The target is a CSD domain-containing protein from Gammaproteobacteria.

Target sequence: MQTGVVKWFNNAKGYGFILSDIGHVDIFAHYSAIEMEGYRTLKAGQCVSYETVDGAKGLHASHIKLLETVHVPTAQFNDNKQAEPTKRSNLSESAETT

Starting binder: SPYQAAAVTAKVMQLVKGMTRRQRRAVLRKLRKLLRALRSGKASRAELMRLFSEFGEVLQKSLDENGMTEEEERIINSTLDILMAMENAQ

Structure prediction before any mutation:
């Protein structure tokens, strides 16, 4: 199991990328790998857990799940532009720490 | 192919005309890096994937800030299709 933050996800194409927390690697994410109730989609800034699979186009995610967290330790570095991660809990009003 | 690169450039130029100067500059810089890597034929698959991810991030973030129109959504989708095809040809 690995964790990361969604960089972007295009709903119409059903794919995007996750930035891994460790190593800062871009991981391809397809909607079919998302495990959630209802419509399978992601949004930039959401924290996720996933497994990495080595595919034909490089690393891609499987078993993608939204992580529920209300706190991100952004005070250590100049990442204040990053979204605070309340979006994963269906409470996404973190226009926040800019 | 230079044909696909020109098509992507034209589509991105349509998308950036509604952006601020700062947003437009950022989007075009990432596009230029990606197209240069594709044209070289020497970039690794991992590097191409990273550059594609970076371009997509800046493009979508810039359009989301202004509200994406249906026309812009179609242009993005078409742009992503061409870029994926160019990566697959590597």
């Amino acid at each position: 199991m690995q964790t990361g933050v969604v960089k972007w996800f295009n709903n119409a194409k059903g794919y995007g990328f996750i930035l891994s927390d460790i190593g800062h690697v871009d991981i391809f994410a397809h909607y079919s790998a998302i495990e959630m109730e209802g419509y399978r989609t992601l949004k930039a800034g959401q924290c996720v857990s996933y497994e990495t699979v080595d595919g034909a186009k490089g690393l891609h995610a499987s078993h993608i799940k939204l992580l529920e967290t209300v706190h991100v330790p952004t005070a250590q570095f100049n990442d204040n532009k990053q979204a605070e991660p309340t979006k994963r809990s269906n409470l996404s009003e973190s226009a926040e720490t800019t | 192919s230079p044909y696909q690169a020109a098509a992507v450039t034209a589509k991105v130029m349509q998308l950036v005309k509604g952006m601020t100067r700062r947003q437009r500059r950022a989007v075009l810089r990432k596009l230029r890096k990606l197209l240069r890597a594709l044209r070289s034929g020497k970039a690794s698959r991992a590097e191409l994937m990273r550059l594609f991810s970076e371009f997509g991030e800046v493009l979508q973030k810039s359009l989301d800030e202004n509200g994406m129109t249906e026309e812009e959504e179609r242009i993005i989708n078409s742009t992503l299709d061409i870029l994926m095809a160019m990566e697959n040809a590597q």

All structures and binding outcomes here are computed predictions, not measurements.

## Trial 1: Glu54Leu

Glu54, on the binder's third helix, only grazes the target's Lys7. With Glu54Leu, the binder is predicted to be weaker than the best design so far, which is the starting sequence. The variant has no reliable pose to inspect, but leucine plausibly gives up a useful attraction between acid and lysine. Glu54 stays.

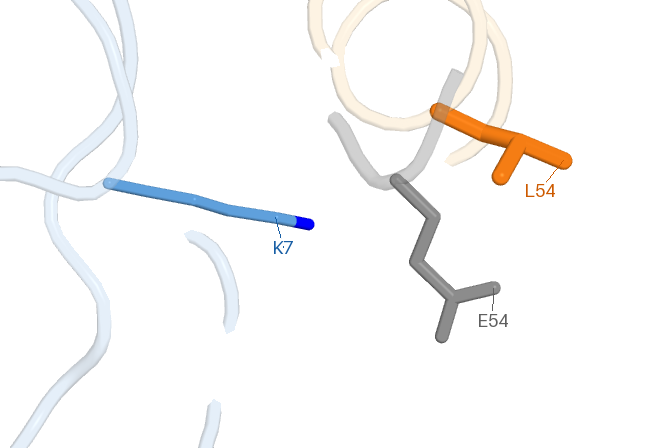
Glu54Leu beside target Lys7, with the old side chain in gray, the new one in orange and target residues in blue. These views use one predicted model apiece and draw its polar contacts as dashes; the text goes by what most predictions agree on, which may be fewer bonds.

## Trial 2: Gln60Asp

Further along helix 3, Gln60 rests against the target's Trp8. Carrying Gln60Asp, the binder is expected to bind far less well than the best design so far, and the mutation is dropped. Its placement on the target is uncertain. Aspartate is shorter than glutamine and charged, so it is probably a poor cover for a tryptophan ring.

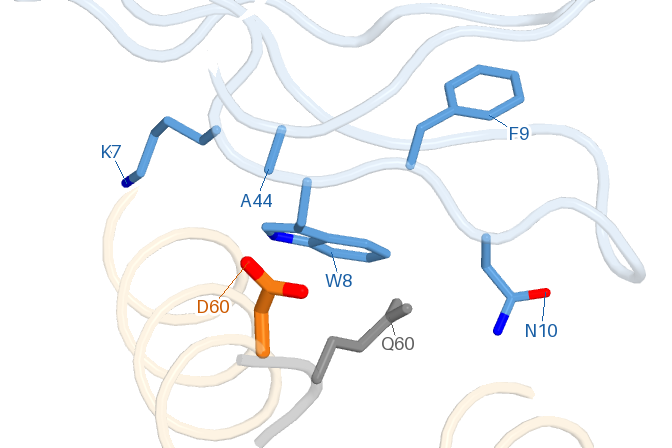
Gln60Asp, overlaid on the earlier design's pose, near target Lys7, Trp8 and Asn10.

## Trial 3: Ser53Thr

Ser53, on binder helix 3, hydrogen-bonds to the target's Lys7 and Asp26, makes a backbone hydrogen bond with Trp8, and fits against Phe17 and Asp26. Set against the best design so far, Ser53Thr comes out far worse in the prediction, and no dependable pose emerges. Threonine keeps the hydroxyl but adds a methyl branch, which suggests that this spot has no room to spare. Serine stays.

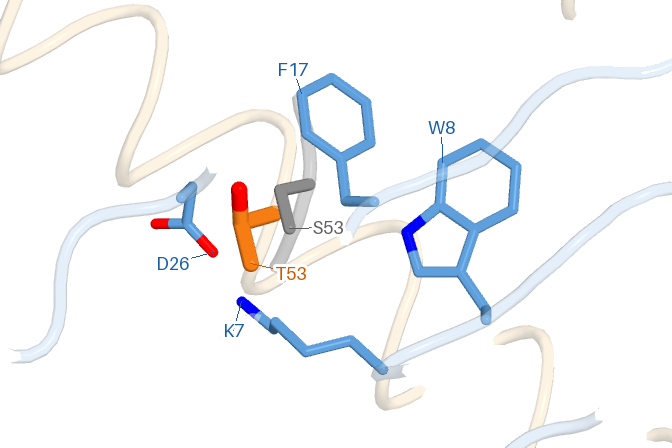
Ser53Thr, overlaid on the earlier pose, among target Lys7, Trp8, Phe17 and Asp26.

## Trial 4: Met49Arg

One turn back along the helix, Met49 lies across the target's Phe17 and Phe28. The predicted affinity with Met49Arg trails that of the best design so far by a wide margin, so methionine is kept. The new contacts cannot be read with confidence. A likely problem is that arginine brings a strongly hydrated charge to rings that were covered by a flexible, nonpolar side chain.

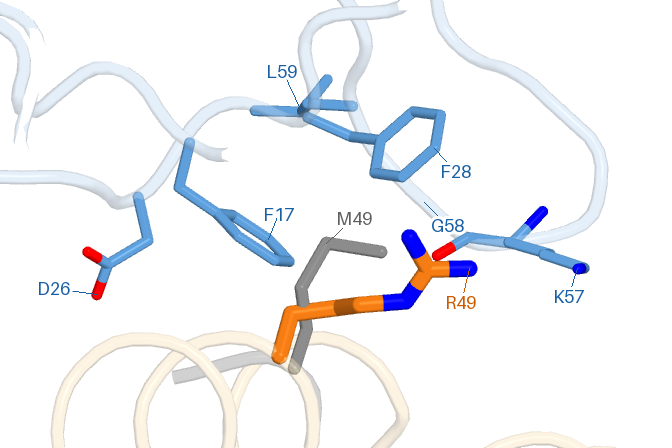
Met49Arg, overlaid on the earlier pose, near target Phe17, Asp26, Phe28 and Lys57.

## Trial 5: Ser53Val

This mutation replaces the binder's Ser53, with its hydrogen bonds to target Lys7, Trp8 and Asp26, by a branched hydrocarbon. For the Ser53Val variant, modelled binding deteriorates sharply from the best design so far, and it is discarded. There is no trustworthy pose, but valine presumably crowds the site as threonine would, while also removing the hydroxyl.

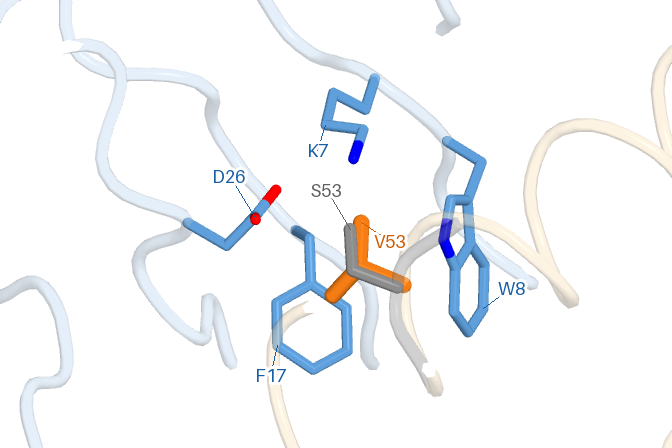
Ser53Val, overlaid on the earlier pose, among target Lys7, Trp8, Phe17 and Asp26.

## Trial 6: Asp81Asn

On the binder's fourth helix, Asp81 forms a salt bridge with Lys13 in a target loop. With Asp81Asn, the binder is predicted to be much weaker than the best design so far, and it cannot be placed reliably. Asparagine has nearly the same shape as aspartate, so the missing negative charge is the likely cause. Asp81 stays.

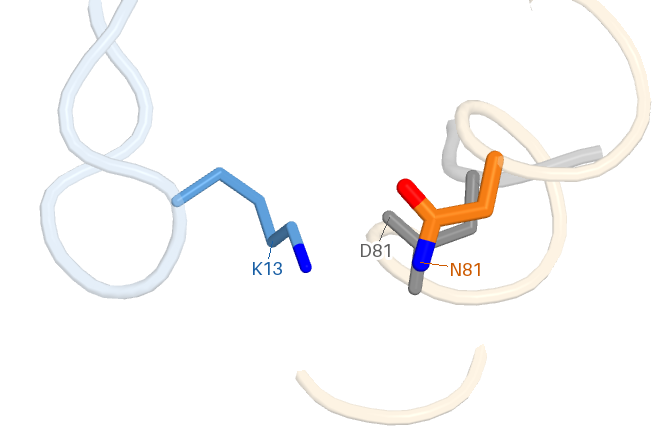
Asp81Asn, overlaid on the earlier pose, beside target Lys13.

## Trial 7: Leu80Met

Next door on the binder, Leu80 sits against the target's Trp8 and Asn10. Carrying Leu80Met, the binder loses predicted affinity relative to the best design so far, so leucine is retained. The resulting pose is uncertain. Both residues are hydrophobic, but the longer, floppier methionine may match this surface less closely.

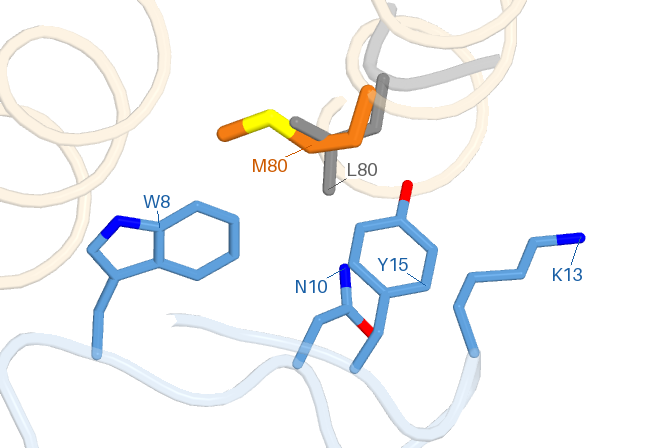
Leu80Met near target Trp8, Asn10, Lys13 and Tyr15.

## Trial 8: Met49Glu

Here an acid replaces the binder methionine that covers target Phe17 and Phe28. Compared with the best design so far, Met49Glu is computed to be far worse and is set aside. It yields no clear binding arrangement. Since both a positive and a negative residue do badly here, the common cause is probably the loss of nonpolar contact with the rings.

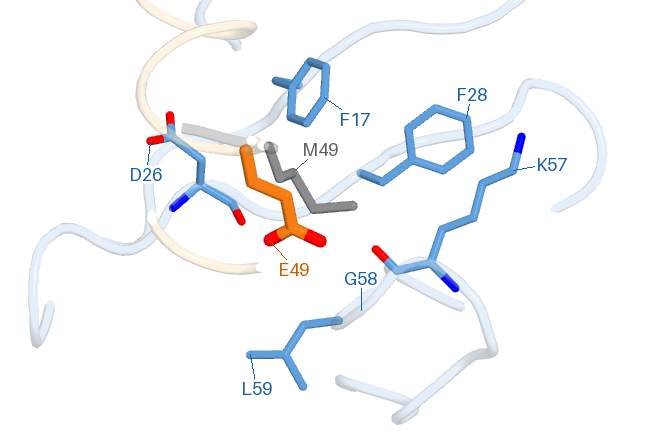
Met49Glu, overlaid on the earlier pose, near target Phe17, Asp26, Phe28 and Lys57.

## Trial 9: Met84Arg

Met84, on binder helix 4, leans on the target's Tyr15 and Phe28. The affinity expected from Met84Arg falls far short of that of the best design so far, which remains the starting sequence. Without a firm pose the reason is an inference, but this aromatic surface again seems to prefer a greasy partner to a charged one.

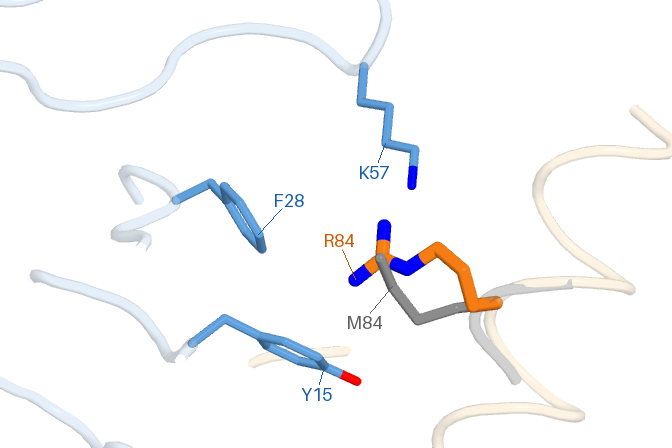
Met84Arg, overlaid on the earlier pose, near target Tyr15, Phe28 and Lys57.

## Trial 10: Glu54Asp

The binder's Glu54, in only glancing contact with target Lys7, is shortened by one carbon. For the Glu54Asp variant, predicted binding improves greatly over the best design so far, and the mutation is carried forward.

Asp54 forms a salt bridge with Lys7, although it also sits near the like-charged target Asp26. The shorter side chain probably holds its charge in a better place for the lysine, enough to outweigh that repulsion. Leucine could offer no such pairing.

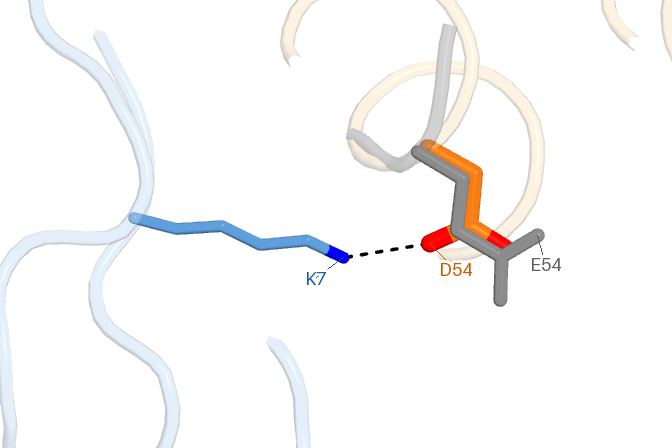
Glu54Asp beside target Lys7.

## Trial 11: Ile76Val

Ile76, on binder helix 4, just brushes the target's Asn10. With Ile76Val, the binder is predicted to be stronger than the best design so far, so Val76 joins Asp54.

Valine touches Asn10 just as lightly, but elsewhere the binder's Phe52 gains contact with target Trp8. Trimming a methyl group may let the helices settle a little differently, making the benefit indirect.

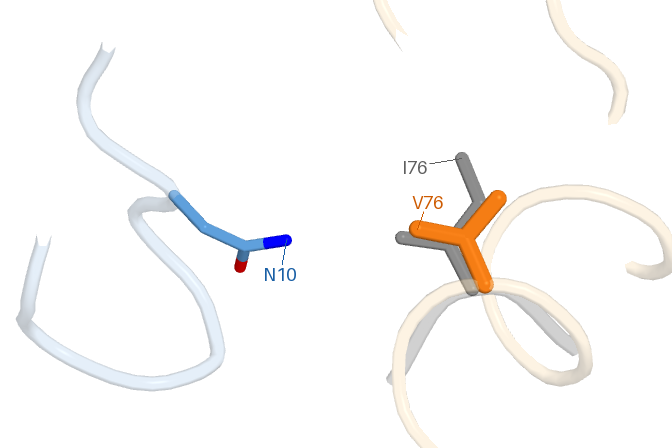
Ile76Val beside target Asn10.

## Trial 12: Leu80Ile

The binder's Leu80, nestled against target Trp8 and Asn10, is exchanged for its isomer. Next to the best design so far, Leu80Ile is far worse in the prediction and is not kept.

Ile80 still meets Trp8 but trades Asn10 for target Tyr15, while the binder's Phe52 loses its contact with that tyrosine. Branching closer to the backbone probably disturbs the shared packing. Together with the methionine result, this suggests that leucine's particular shape matters.

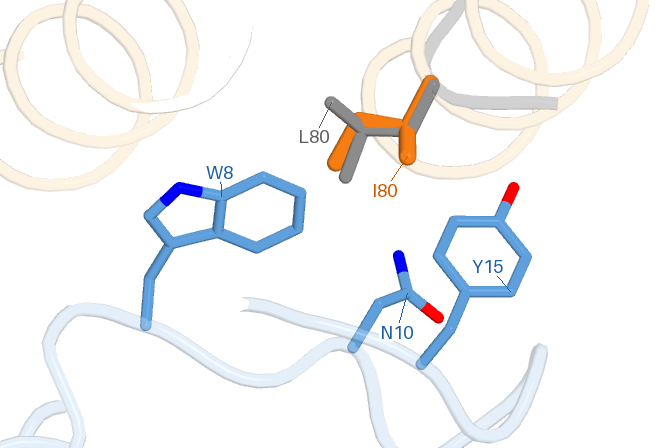
Leu80Ile near target Trp8, Asn10 and Tyr15, with the old binder overlaid on the new pose.

## Trial 13: Asp81Trp

A large aromatic residue takes the place of binder Asp81, the salt-bridge partner of target Lys13. Carrying Asp81Trp, the binder is modelled as severely impaired relative to the best design so far, and aspartate stays.

Trp81 merely skims target Tyr15. The binder's Leu80 picks up contact with that tyrosine, while its Phe52 loses target Trp8. As with asparagine, losing the charge pair is the likely cost, and the added bulk does not appear to repay it.

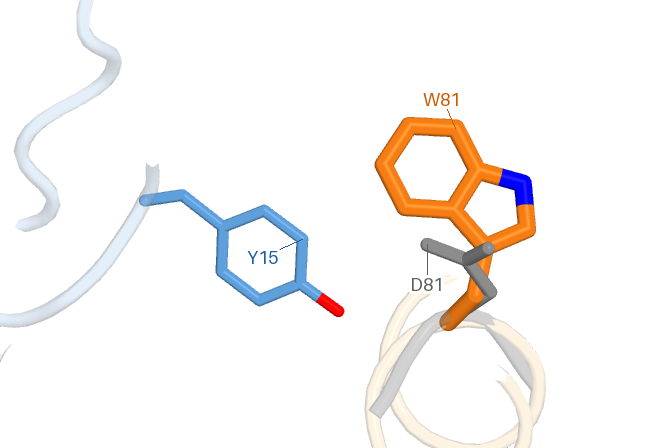
Asp81Trp near target Tyr15, with the old binder overlaid on the new pose.

## Trial 14: Asn88Asp

Near the end of binder helix 4, Asn88 touches and hydrogen-bonds to Lys57 in a target loop. The computed affinity with Asn88Asp roughly equals that of the best design so far, so the mutation is not adopted. Asp88 makes a salt bridge to the same lysine. One polar interaction seems to replace another of similar worth, a reminder that a new salt bridge need not bring a gain.

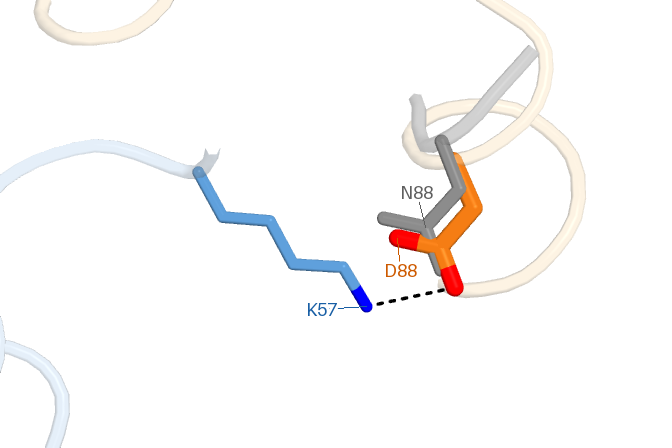
Asn88Asp beside target Lys57.

## Trial 15: Ser53Glu

The binder's Ser53 still hydrogen-bonds to target Lys7, Trp8 and Asp26 and lies close against Phe17. For the Ser53Glu variant, binding is expected to fall far below the best design so far, and serine is kept. No convincing pose results. Glutamate is probably too large for a site that also rejects threonine and valine, and its charge may repel Asp26.

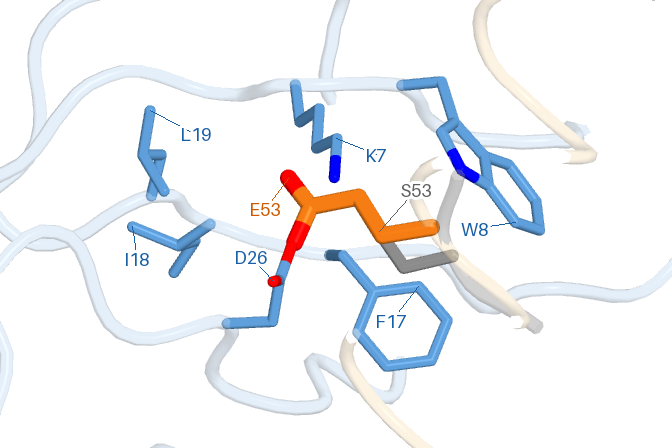
Ser53Glu, overlaid on the earlier pose, near target Lys7, Trp8, Phe17 and Asp26.

## Trial 16: Glu57Gly

Glu57, on binder helix 3, lies along the target's Lys7 and Trp8. With Glu57Gly, the binder is predicted to be comparable to the best design so far, and Glu57 stays. Glycine retains only a faint contact with Trp8. Removing the whole side chain makes little difference, so it apparently contributes less than its location suggests.

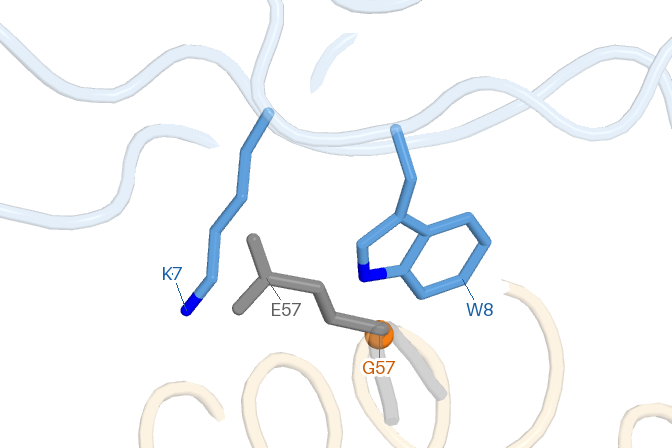
Glu57Gly beside target Lys7 and Trp8.

## Trial 17: Glu87Ile

Glu87, on binder helix 4, has no consistent contact with the target. Against the best design so far, Glu87Ile is predicted to be better, and it is kept.

Ile87 has no lasting contact either. Elsewhere, binder Arg45 gains a hydrogen bond to the backbone of target Lys57, and binder Ser53 loses its hydrogen bond to target Asp26. A small shift in seating is possible, but the contacts do not clearly explain the gain.

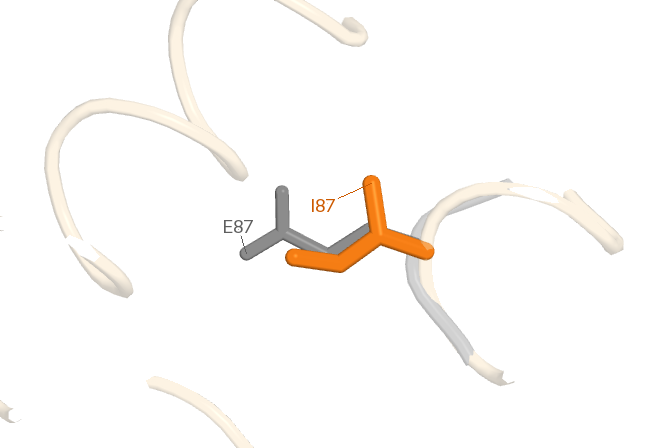
Glu87Ile, with no target residue near enough to be drawn.

## What this target wants from a binder

The best design overall is Glu54Asp + Ile76Val + Glu87Ile. It is predicted to bind far better than the starting sequence, with a confidently modelled interface.

Final binder: SPYQAAAVTAKVMQLVKGMTRRQRRAVLRKLRKLLRALRSGKASRAELMRLFSDFGEVLQKSLDENGMTEEEERIVNSTLDILMAMINAQ

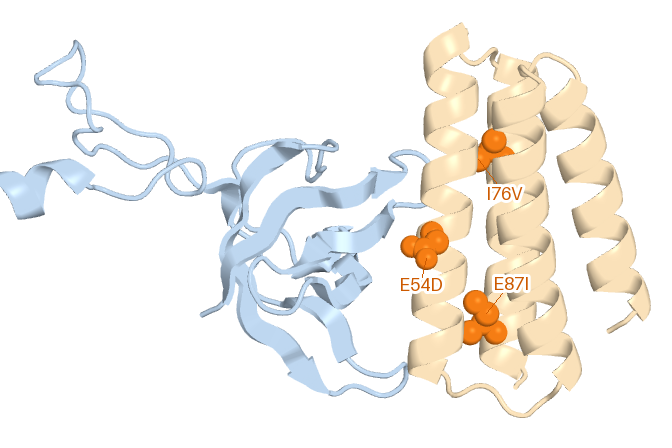
The final complex, with the target in pale blue, the binder in pale orange and the side chains that differ from the start as orange spheres.

The predictions favor well-fitted nonpolar side chains over the aromatic residues on the target's strands: Trp8, Tyr15, Phe17 and Phe28. The binder supplies these with Met49 and Phe52 from helix 3 and Leu80 and Met84 from helix 4. Avoid charge at 49 and arginine at 84, and keep leucine at 80, where even similar hydrophobic residues fall short.

Among the binder's polar positions, the predictions favor a small serine at 53, an aspartate at 54 to pair with target Lys7, and another at 81 to pair with target Lys13. Gln60, which covers target Trp8 and hydrogen-bonds to target Asn10 in the final model, is much preferred to aspartate. Avoid adding bulk at 53 or removing the charge at 54 or 81. Binder Arg45 and Asn77 also reach the target, hydrogen-bonding to Lys57 and Asn10 respectively, though no trial tests them.

Binder positions 57 and 88 look more forgiving, each on the evidence of one substitution. The predictions also favor valine at 76 and isoleucine at 87, which make little or no target contact and may help by adjusting how the rest of the binder sits.